Designing a nanobody against a Bacillaceae recombinase domain

A histidine, flanked along its helix by phenylalanines, marks this site on the target, a resolvase/invertase-type recombinase catalytic domain-containing protein from Bacillaceae. Its ring can both pack against other side chains and form hydrogen bonds. Everything said here about binding is deduced from computed structures, with no measurement behind it.

Target sequence: MAFKKLPYKKALVVDVNGNLGHVSDLTEEFSIDIYSVFEIEDEEYKEVRRNIGLTLNFRELLSENDVDVIVVNSISDFSNFEQLFSLVHFFTFIKFNIVFANERIDTGKKQSLFEVLQYVQSSFSKAG

Starting nanobody (VHH) sequence: EVQLVESGGGLVQAGGSLRLSCVASGITIRDNLLAWYRQPPGNERDWVATILKTVTGYADSVKGRFTVSRDNAKNTLYLQMNSLEPEDTATYYCWDNDDDIWGQGTLVTVSS

Backbone model:
């Protein structure tokens, strides 16, 4: 579904492969401030994802800084389904929606979350 | 009362199999995002597997050995664990994202 308006004000950007063109387009279009940009393979970020105590501290950090959404450039930037699934699971666990800027998909809608995961799983199965 | 109750844990030799169950009460889990986590002794709680409708995902360390599944009629989440290794020793927890609740955990000990 194309976005007419988004309710979000401040984003954490998760950078999958260095391509952020759609992130810039989305955040400028909807006036979303960028809190920080985290690389998906950053060792600090990976460690936060592994440890539930650090995960919950990270949730509190984002909330304290008024972050209300996660923005990712594109579903197509992911190298495999497990990478995408792990990221989606992590942010769902700490109660943040993910907006995929290129595809204009918001995981805050349960049907969209399922459709994203099913589509990507099918695409990687077909390629593999 | 809303709760998740895990069962099926125990002591098993390396190479063995166990099936864990997580029975939900007070809620219906059919369309919920559900997951298994595990906490090795003295360590953090780690993600193991997740299921949402027909989509499943697994941690690299368990892929090919563990299978998550759900029986909607029994309101129960399962984790089939095959080819168990000592590194799989942990307390296993089920989690329901939509209701943000955890079970109490079931201990799995894998001996060499």
């Amino acid at each position: 579904m194309a976005f007419k308006k988004l309710p979000y004000k401040k984003a954490l950007v998760v950078d999958v492969n260095g391509n952020l063109g759609h992130v810039s387009d989305l955040t400028e279009e909807f006036s979303i401030d960028i809190y920080s940009v985290f690389e998906i393979e950053d060792e600090e970020y990976k460690e936060v994802r592994r440890n539930i105590g650090l995960t919950l501290n990270f949730r509190e950090l984002l909330s304290e800084n008024d972050v209300d959404v996660i923005v990712v450039n594109s579903i197509s930037d992911f190298s495999n389904f497990e990478q995408l699934f792990s990221l989606v699971h992590f942010f769902t666990f700490i109660k943040f929606n993910i907006v995929f800027a290129n595809e204009r998909i918001d995981t805050g809608k349960k049907q969209s979350l399922f459709e994203v995961l099913q589509y990507v799983q099918s695409s990687f199965s077909k390629a593999g | 009362e809303v709760q998740l109750v895990e069962s099926g844990g125990g002591l098993v030799q390396a190479g063995g199999s166990l099936r864990l169950s997580c029975v939900a009460s007070g809620i219906t889990i059919r369309d919920n995002l559900l997951a298994w986590y595990r906490q090795p002794p003295g360590n953090e709680r780690d993600w193991v597997a997740t299921i949402l409708k027909t989509v499943t995902g697994y941690a690299d360390s368990v892929k090919g050995r563990f299978t998550v599944s759900r029986d909607n009629a029994k309101n129960t989440l399962y984790l089939q664990m095959n080819s168990l290794e000592p590194e799989d020793t942990a307390t296993y927890y089920c989690w329901d994202n939509d209701d943000d609740i955890w079970g109490q955990g079931t201990l799995v000990t894998v001996s060499s």

Residues are numbered sequentially along each chain, not by an antibody scheme. In the starting model, the binder's Y37, W47, T50 and W95 gather around the target histidine, H89. CDR2 residues L52, K53 and V55 lie against target F114, while CDR3 residues N97 and D98 reach target K95 and K110, respectively. A script chooses the edits, and each design is built on and compared with the best one so far, called the template.

Design 1. The edit A59G, in CDR2, increases predicted affinity. Neither alanine nor glycine keeps a steady contact with the target here, and the gains appear elsewhere: binder W47 now rests on target S86, binder L52 meets target K110, and binder K53 hydrogen-bonds to target Q111. Glycine permits more backbone conformations, so it may let the surrounding segment settle against the target, though this is only an inference. The design becomes the template.

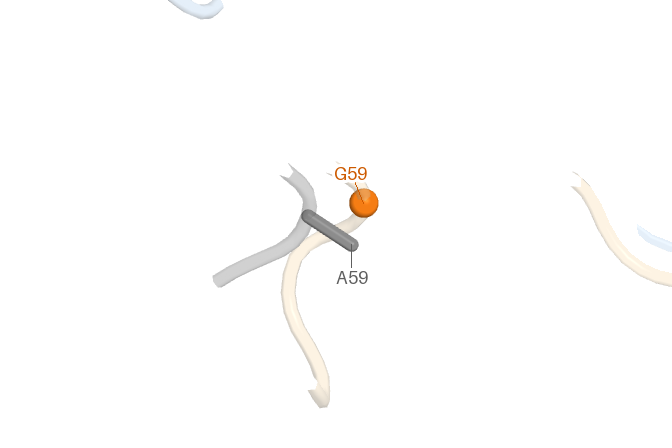
The A59G edit, with the old side chain in gray and the new in orange; target residues, blue in other close-ups, are too distant to be drawn. Each close-up shows one of several predicted models, with close polar atoms joined by dashes; the description keeps to bonds found in a majority of the models.

Design 2. With N32Q in CDR1, the design scores level with the template. Asparagine only grazes target K110, whereas glutamine, one methylene longer, forms a hydrogen bond to it. An added hydrogen bond need not be a net gain, since both partners must give up water and some freedom of movement. The edit is not kept.

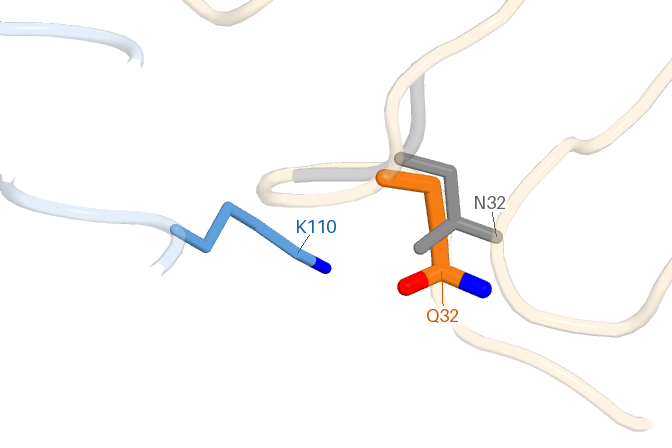
The binder's N32Q edit beside target K110.

Design 3. K53Q, in CDR2, leaves predicted affinity about the same. Lysine hydrogen-bonds to target Q111 and lies against target F114; glutamine loses the bond but preserves the packing. This suggests that neither the positive charge nor that bond contributes much, so long as a side chain covers the aromatic ring. The template retains K53.

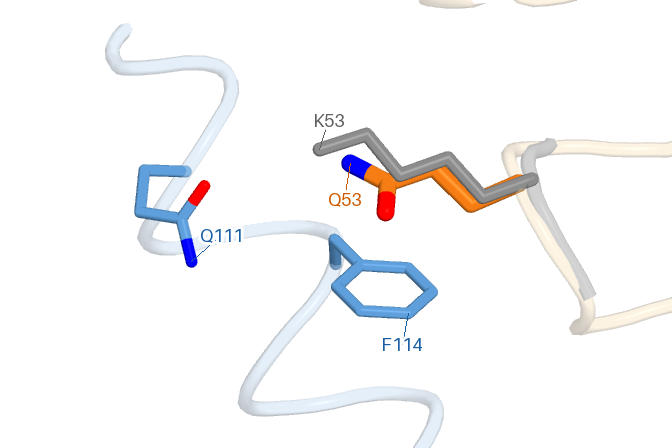
K53Q shown with target residues Q111 and F114.

Design 4. The CDR2 edit L52R is expected to make a far weaker binder. Leucine fits against target K110, L113 and F114, but with arginine the nanobody cannot be placed reliably, so there are no new contacts to interpret. A long, charged side chain is probably a poor match for this largely nonpolar patch, and the nearby target lysine may repel it. L52 stays.

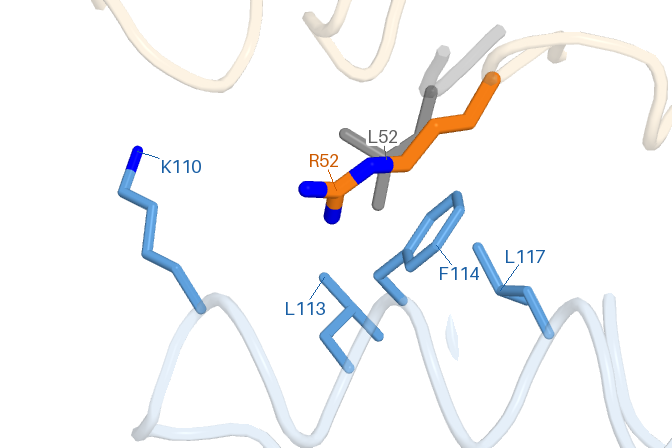
L52R among target residues K110, L113, F114 and L117.

Design 5. T56F, also in CDR2, scores on a par with the template. Threonine sits at the fringe of target F81, F85 and Q121, and phenylalanine engages them no more closely. Elsewhere, binder E44 loses its packing with target I52, as does binder L52 with target K110. Placing an aromatic ring near other rings does not ensure that they pack, and the edit is set aside.

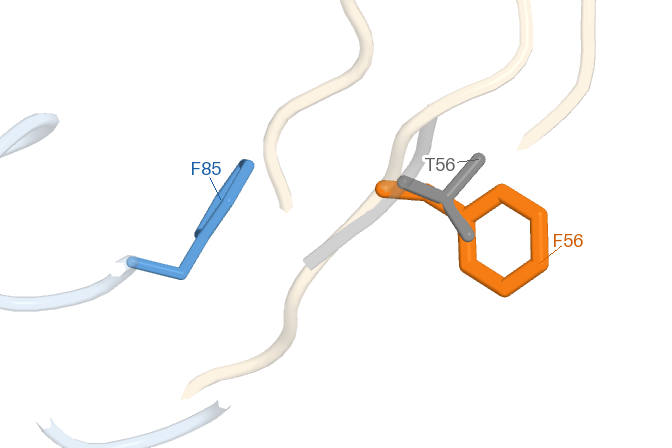
T56F near target F85.

Design 6. Predicted affinity decreases sharply with N97R, in CDR3. Asparagine makes both backbone and side-chain hydrogen bonds with target K95, while the arginine design yields no trustworthy model of the complex. Arginine brings extra bulk and a positive charge next to a lysine, and either could be responsible. The template is unchanged.

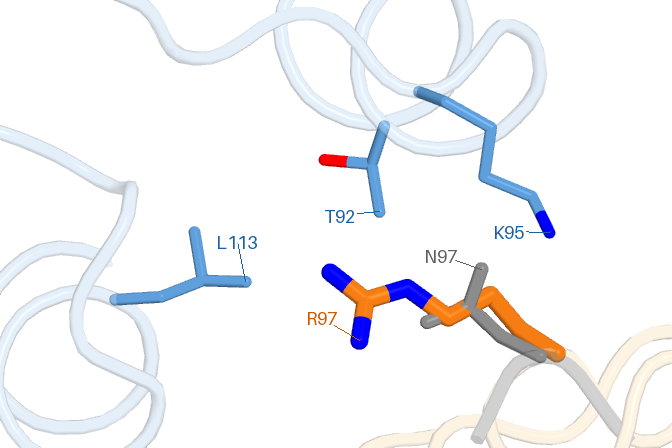
N97R with target residues T92, K95 and L113.

Design 7. D31E, in CDR1, makes no appreciable difference to predicted affinity. The backbone hydrogen bond to target K110 is present with either acid, as is reasonable for a contact that depends little on side-chain length. Binder E44 again slips away from target I52 without evident cost. D31 remains in the template.

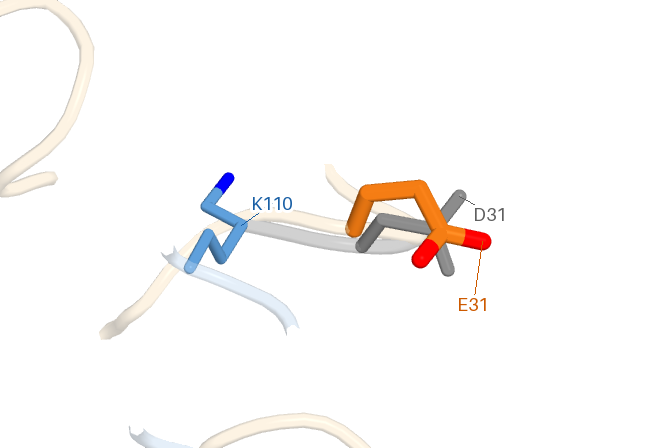
D31E next to target K110.

Design 8. The design carrying N97S in CDR3 is expected to bind about as well as the template. Serine keeps the backbone hydrogen bond to target K95 and gives up the side-chain one. The asparagine amide therefore seems dispensable, and a small polar residue can hold its place. The edit is not carried forward.

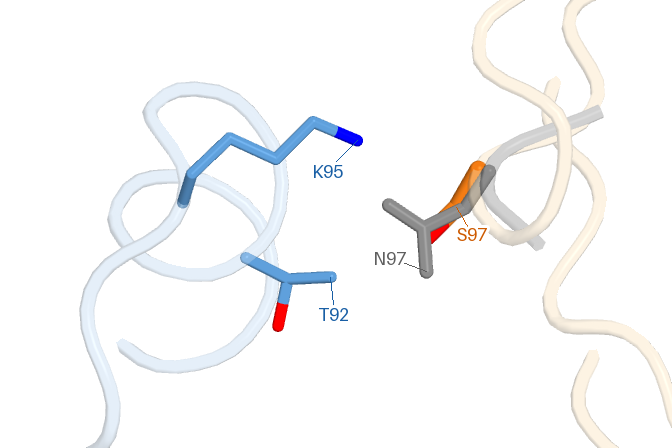
N97S alongside target T92 and K95.

Design 9. T50I, in CDR2, scores far below the template. Both residues pack against target F85 and H89, but isoleucine has no hydroxyl with which to keep threonine's hydrogen bond to the histidine. The neighbors suffer too: binder Y37 loses its packing on target H89, and binder W47 loses a hydrogen bond to that ring and its contact with target S86. Binder D60 also comes close to the like-charged target E82. New contacts from binder V55 and T56 to target Q121 do not compensate. The likely reading is that a larger, nonpolar residue upsets the arrangement around the histidine, and T50 stays.

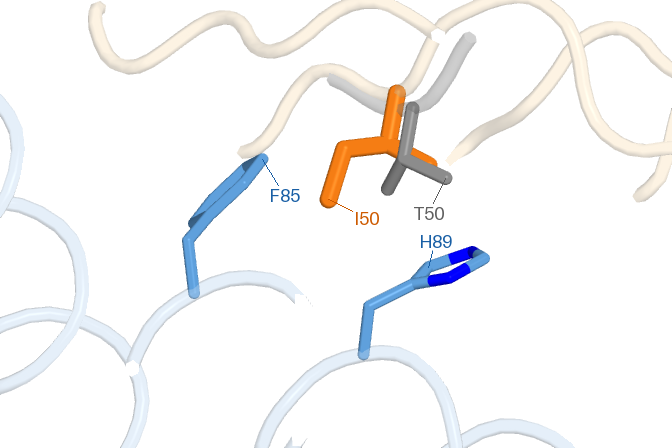
T50I against target F85 and H89.

Design 10. With K53G in CDR2, predicted affinity decreases. The hydrogen bond to target Q111 disappears, contact with target F114 becomes marginal, and binder L52 no longer packs against target K110. Since glutamine loses the same hydrogen bond without penalty, uncovering the phenylalanine is the more probable cause, perhaps along with added loop flexibility. The edit is dropped.

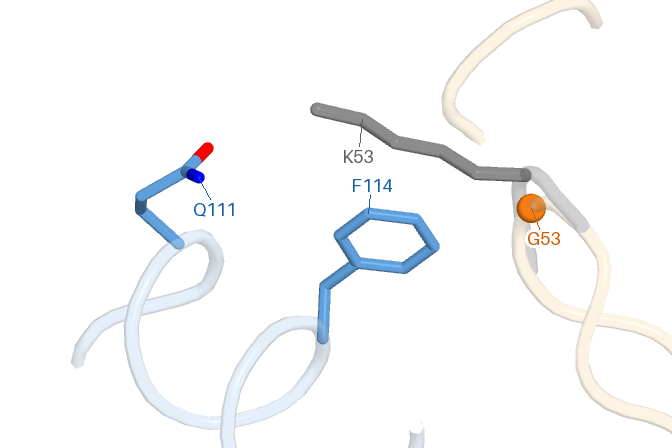
K53G with target Q111 and F114.

Design 11. D100W, in CDR3, gives what is expected to be a much weaker binder. Aspartate only brushes target K95, and no dependable binding position emerges for the tryptophan design. So slight a contact does not explain so large a loss. Removing an acid near a lysine may matter, as may forcing a large ring into the loop. The template keeps D100.

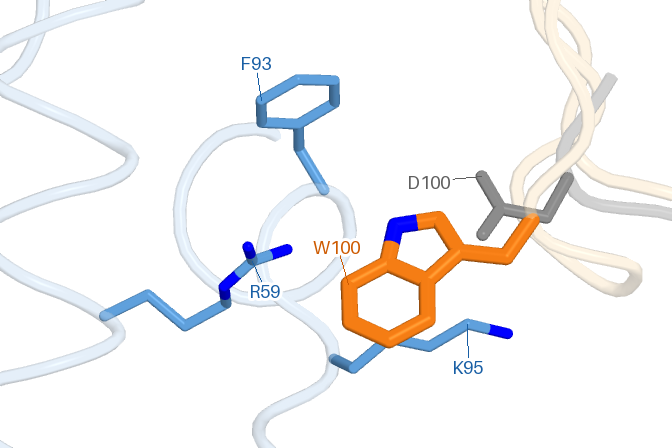
D100W with target residues R59, F93 and K95.

Design 12. The CDR3 edit N97Y scores far below the template. Where asparagine hydrogen-bonds to target K95, tyrosine leaves the placement of the whole nanobody uncertain. Tyrosine is uncharged yet fares as poorly as arginine, while serine is tolerated, which points to limited room at this position. This edit is also discarded.

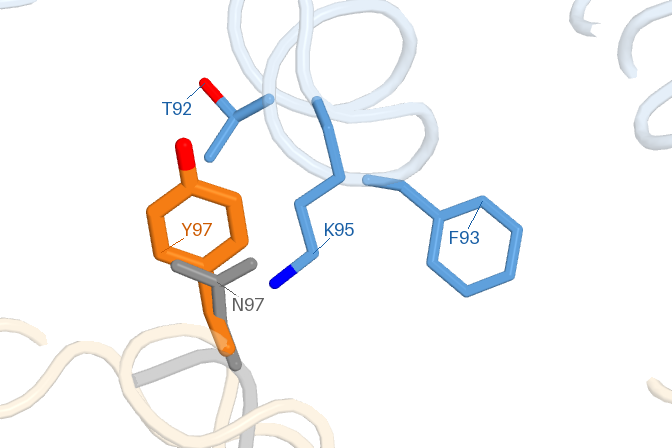
N97Y near target T92, F93 and K95.

Design 13. Predicted affinity holds steady with N32G, in CDR1. Asparagine's faint contact with target K110 is gone, along with the backbone hydrogen bond between binder D31 and that lysine, while binder W102 gains packing against target I52. Taken with N32Q and D31E, this suggests that these CDR1 side chains carry little of the interface. The template stays as it is.

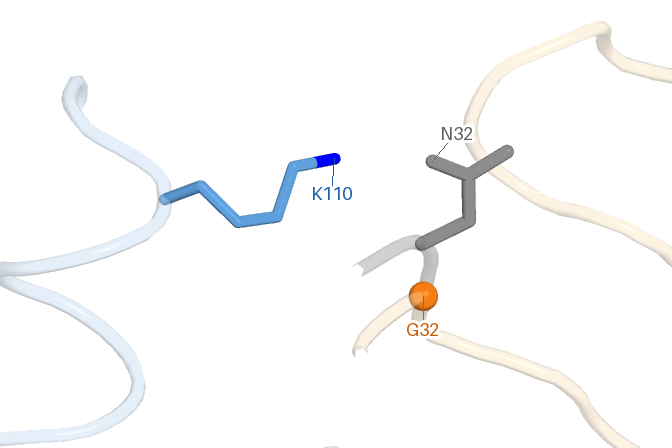
N32G shown with target K110.

Design 14. With N97D in CDR3, the design is expected to be a stronger binder. Aspartate keeps the backbone hydrogen bond to target K95, forms salt bridges with target K95 and K110, and packs against target T92. Elsewhere, binder W102 gains contact with target I52, and binder D31 loses its backbone bond to target K110. Those same shifts accompany N32G without benefit, so the gain probably comes from position 97 itself, where aspartate offers the lysines a negative charge at almost the size of asparagine. The template now carries A59G/N97D.

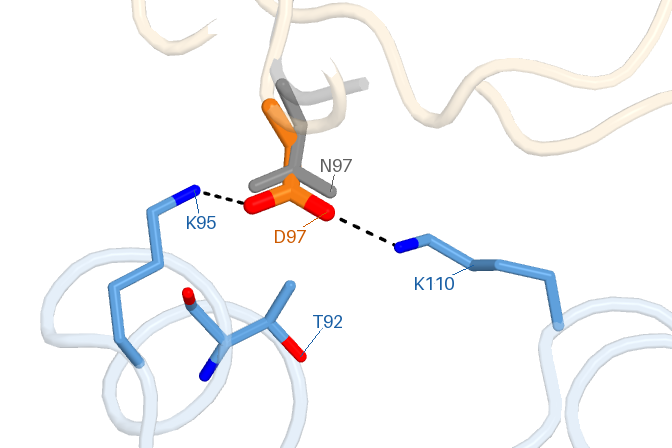
N97D among target residues T92, K95 and K110.

Design 15. D98E, in CDR3, scores about the same as the new template. Either acid forms a salt bridge with target K110, whose flexible side chain can presumably adjust to the extra length. Binder D97 loses its packing against target T92 with no clear effect. D98 is retained.

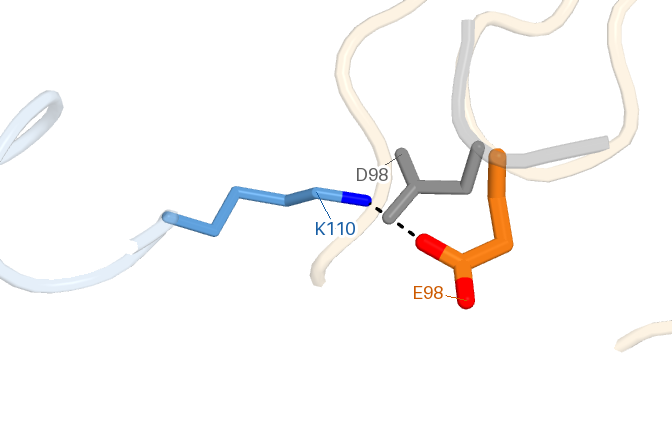
D98E beside target K110.

Design 16. T54G, in CDR2, greatly decreases predicted affinity. Threonine makes only glancing contact with target F114 and Q118, and glycine still skims the phenylalanine, so the contacts do not account for the result. One possibility is that the branched threonine helps shape the loop that presents binder L52, K53 and V55. The template keeps T54.

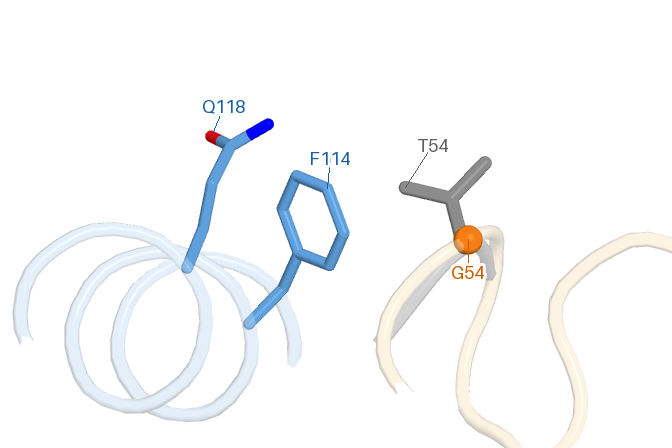
T54G near target F114 and Q118.

Design 17. The CDR2 edit T56M leaves predicted affinity essentially unchanged. Methionine, like threonine and phenylalanine before it, scarcely reaches target F81, F85 and Q121. With neither a rigid nor a flexible hydrophobic side chain finding firm contact, the position appears to be peripheral. The edit is not adopted.

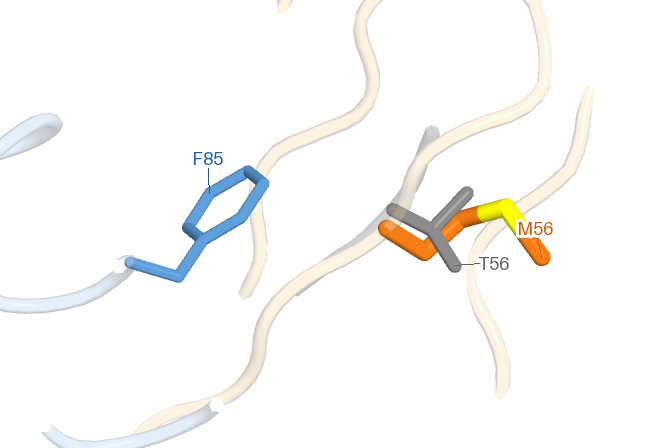
T56M shown with target F85.

Design 18. With G57I in CDR2, the design scores far below the template. Locally it looks attractive, because glycine hardly meets target F85, whereas isoleucine packs against target F81, F85 and L117. However, binder W47 loses its packing with target S86, binder K63 its packing with target E82, and binder D97 its salt bridge to target K110. Binder D60 also approaches target E82, bringing like charges together. The added bulk seems to wedge the nanobody out of position, so G57 stays.

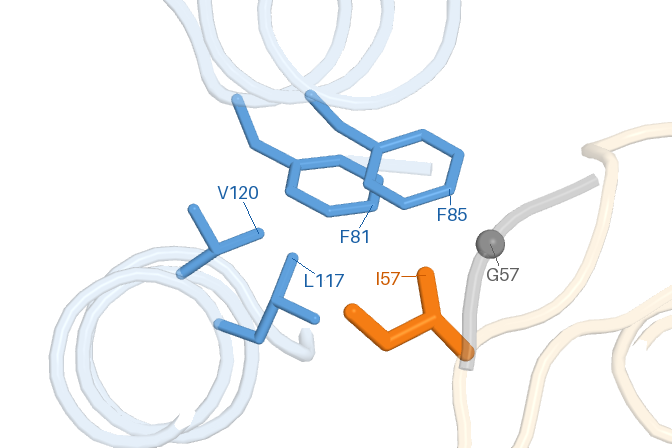
G57I among target residues F81, F85, L117 and V120.

Design 19. T50S, in CDR2, is expected to give a weaker binder. Serine preserves the hydrogen bond to target H89 and the contact with target F85 but, lacking threonine's methyl group, no longer packs against the histidine. Binder W95 gains contact with that ring, while binder D97 loses contact with target T92. The penalty is milder than for T50I, and together the two suggest that threonine suits this spot by supplying both a hydroxyl and a compact packing surface. The edit is not kept.

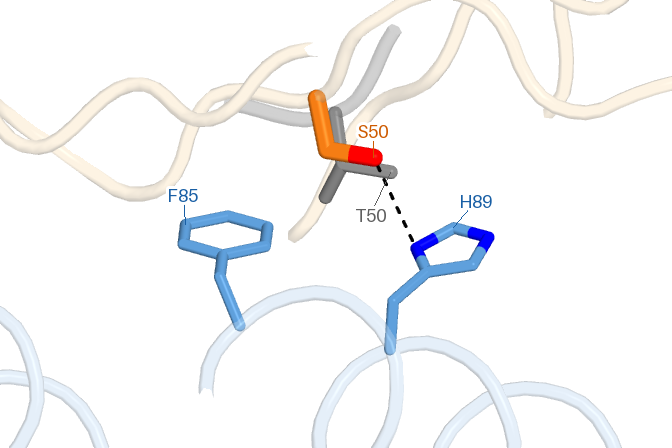
T50S against target F85 and H89.

The best design overall is design 14, which carries A59G/N97D and scores far above the starting nanobody. Its interface is predicted with moderate confidence, so individual contacts deserve some caution.

Final sequence: EVQLVESGGGLVQAGGSLRLSCVASGITIRDNLLAWYRQPPGNERDWVATILKTVTGYGDSVKGRFTVSRDNAKNTLYLQMNSLEPEDTATYYCWDDDDDIWGQGTLVTVSS

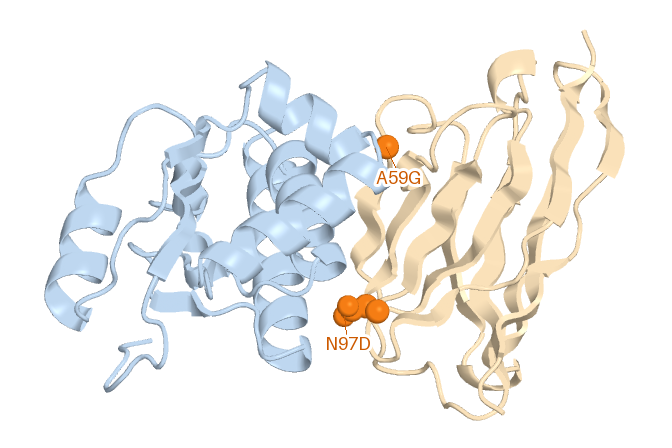
The whole final complex, with the target in pale blue, the binder in pale orange and the side chains that differ from the start as orange spheres.

The predictions favor a binder that fits closely around target H89 and the neighboring F85 and F93. Binder Y37, W47, W95 and W102 supply aromatic packing on this helix, although no edit tests them. Binder position 50 does best with threonine, which both packs against the histidine and hydrogen-bonds to it. Over target F114, the models favor leucine at binder position 52 and a side chain long enough to cover the ring at 53, with the untested V55 adding hydrophobic contact. Toward target K95 and K110, they favor a compact acid at binder position 97 and accept either acid at 98.

Residues with little direct contact matter as well: the predictions prefer binder T54, G57, G59 and D100 to the alternatives tried, while positions 31, 32 and 56 tolerate their edits without gain. The binder changes they count against are arginine at 52, glycine at 53 or 54, isoleucine or serine at 50, and bulky side chains at 57, 97 or 100, even where, as at 57, the bulk makes new contacts of its own.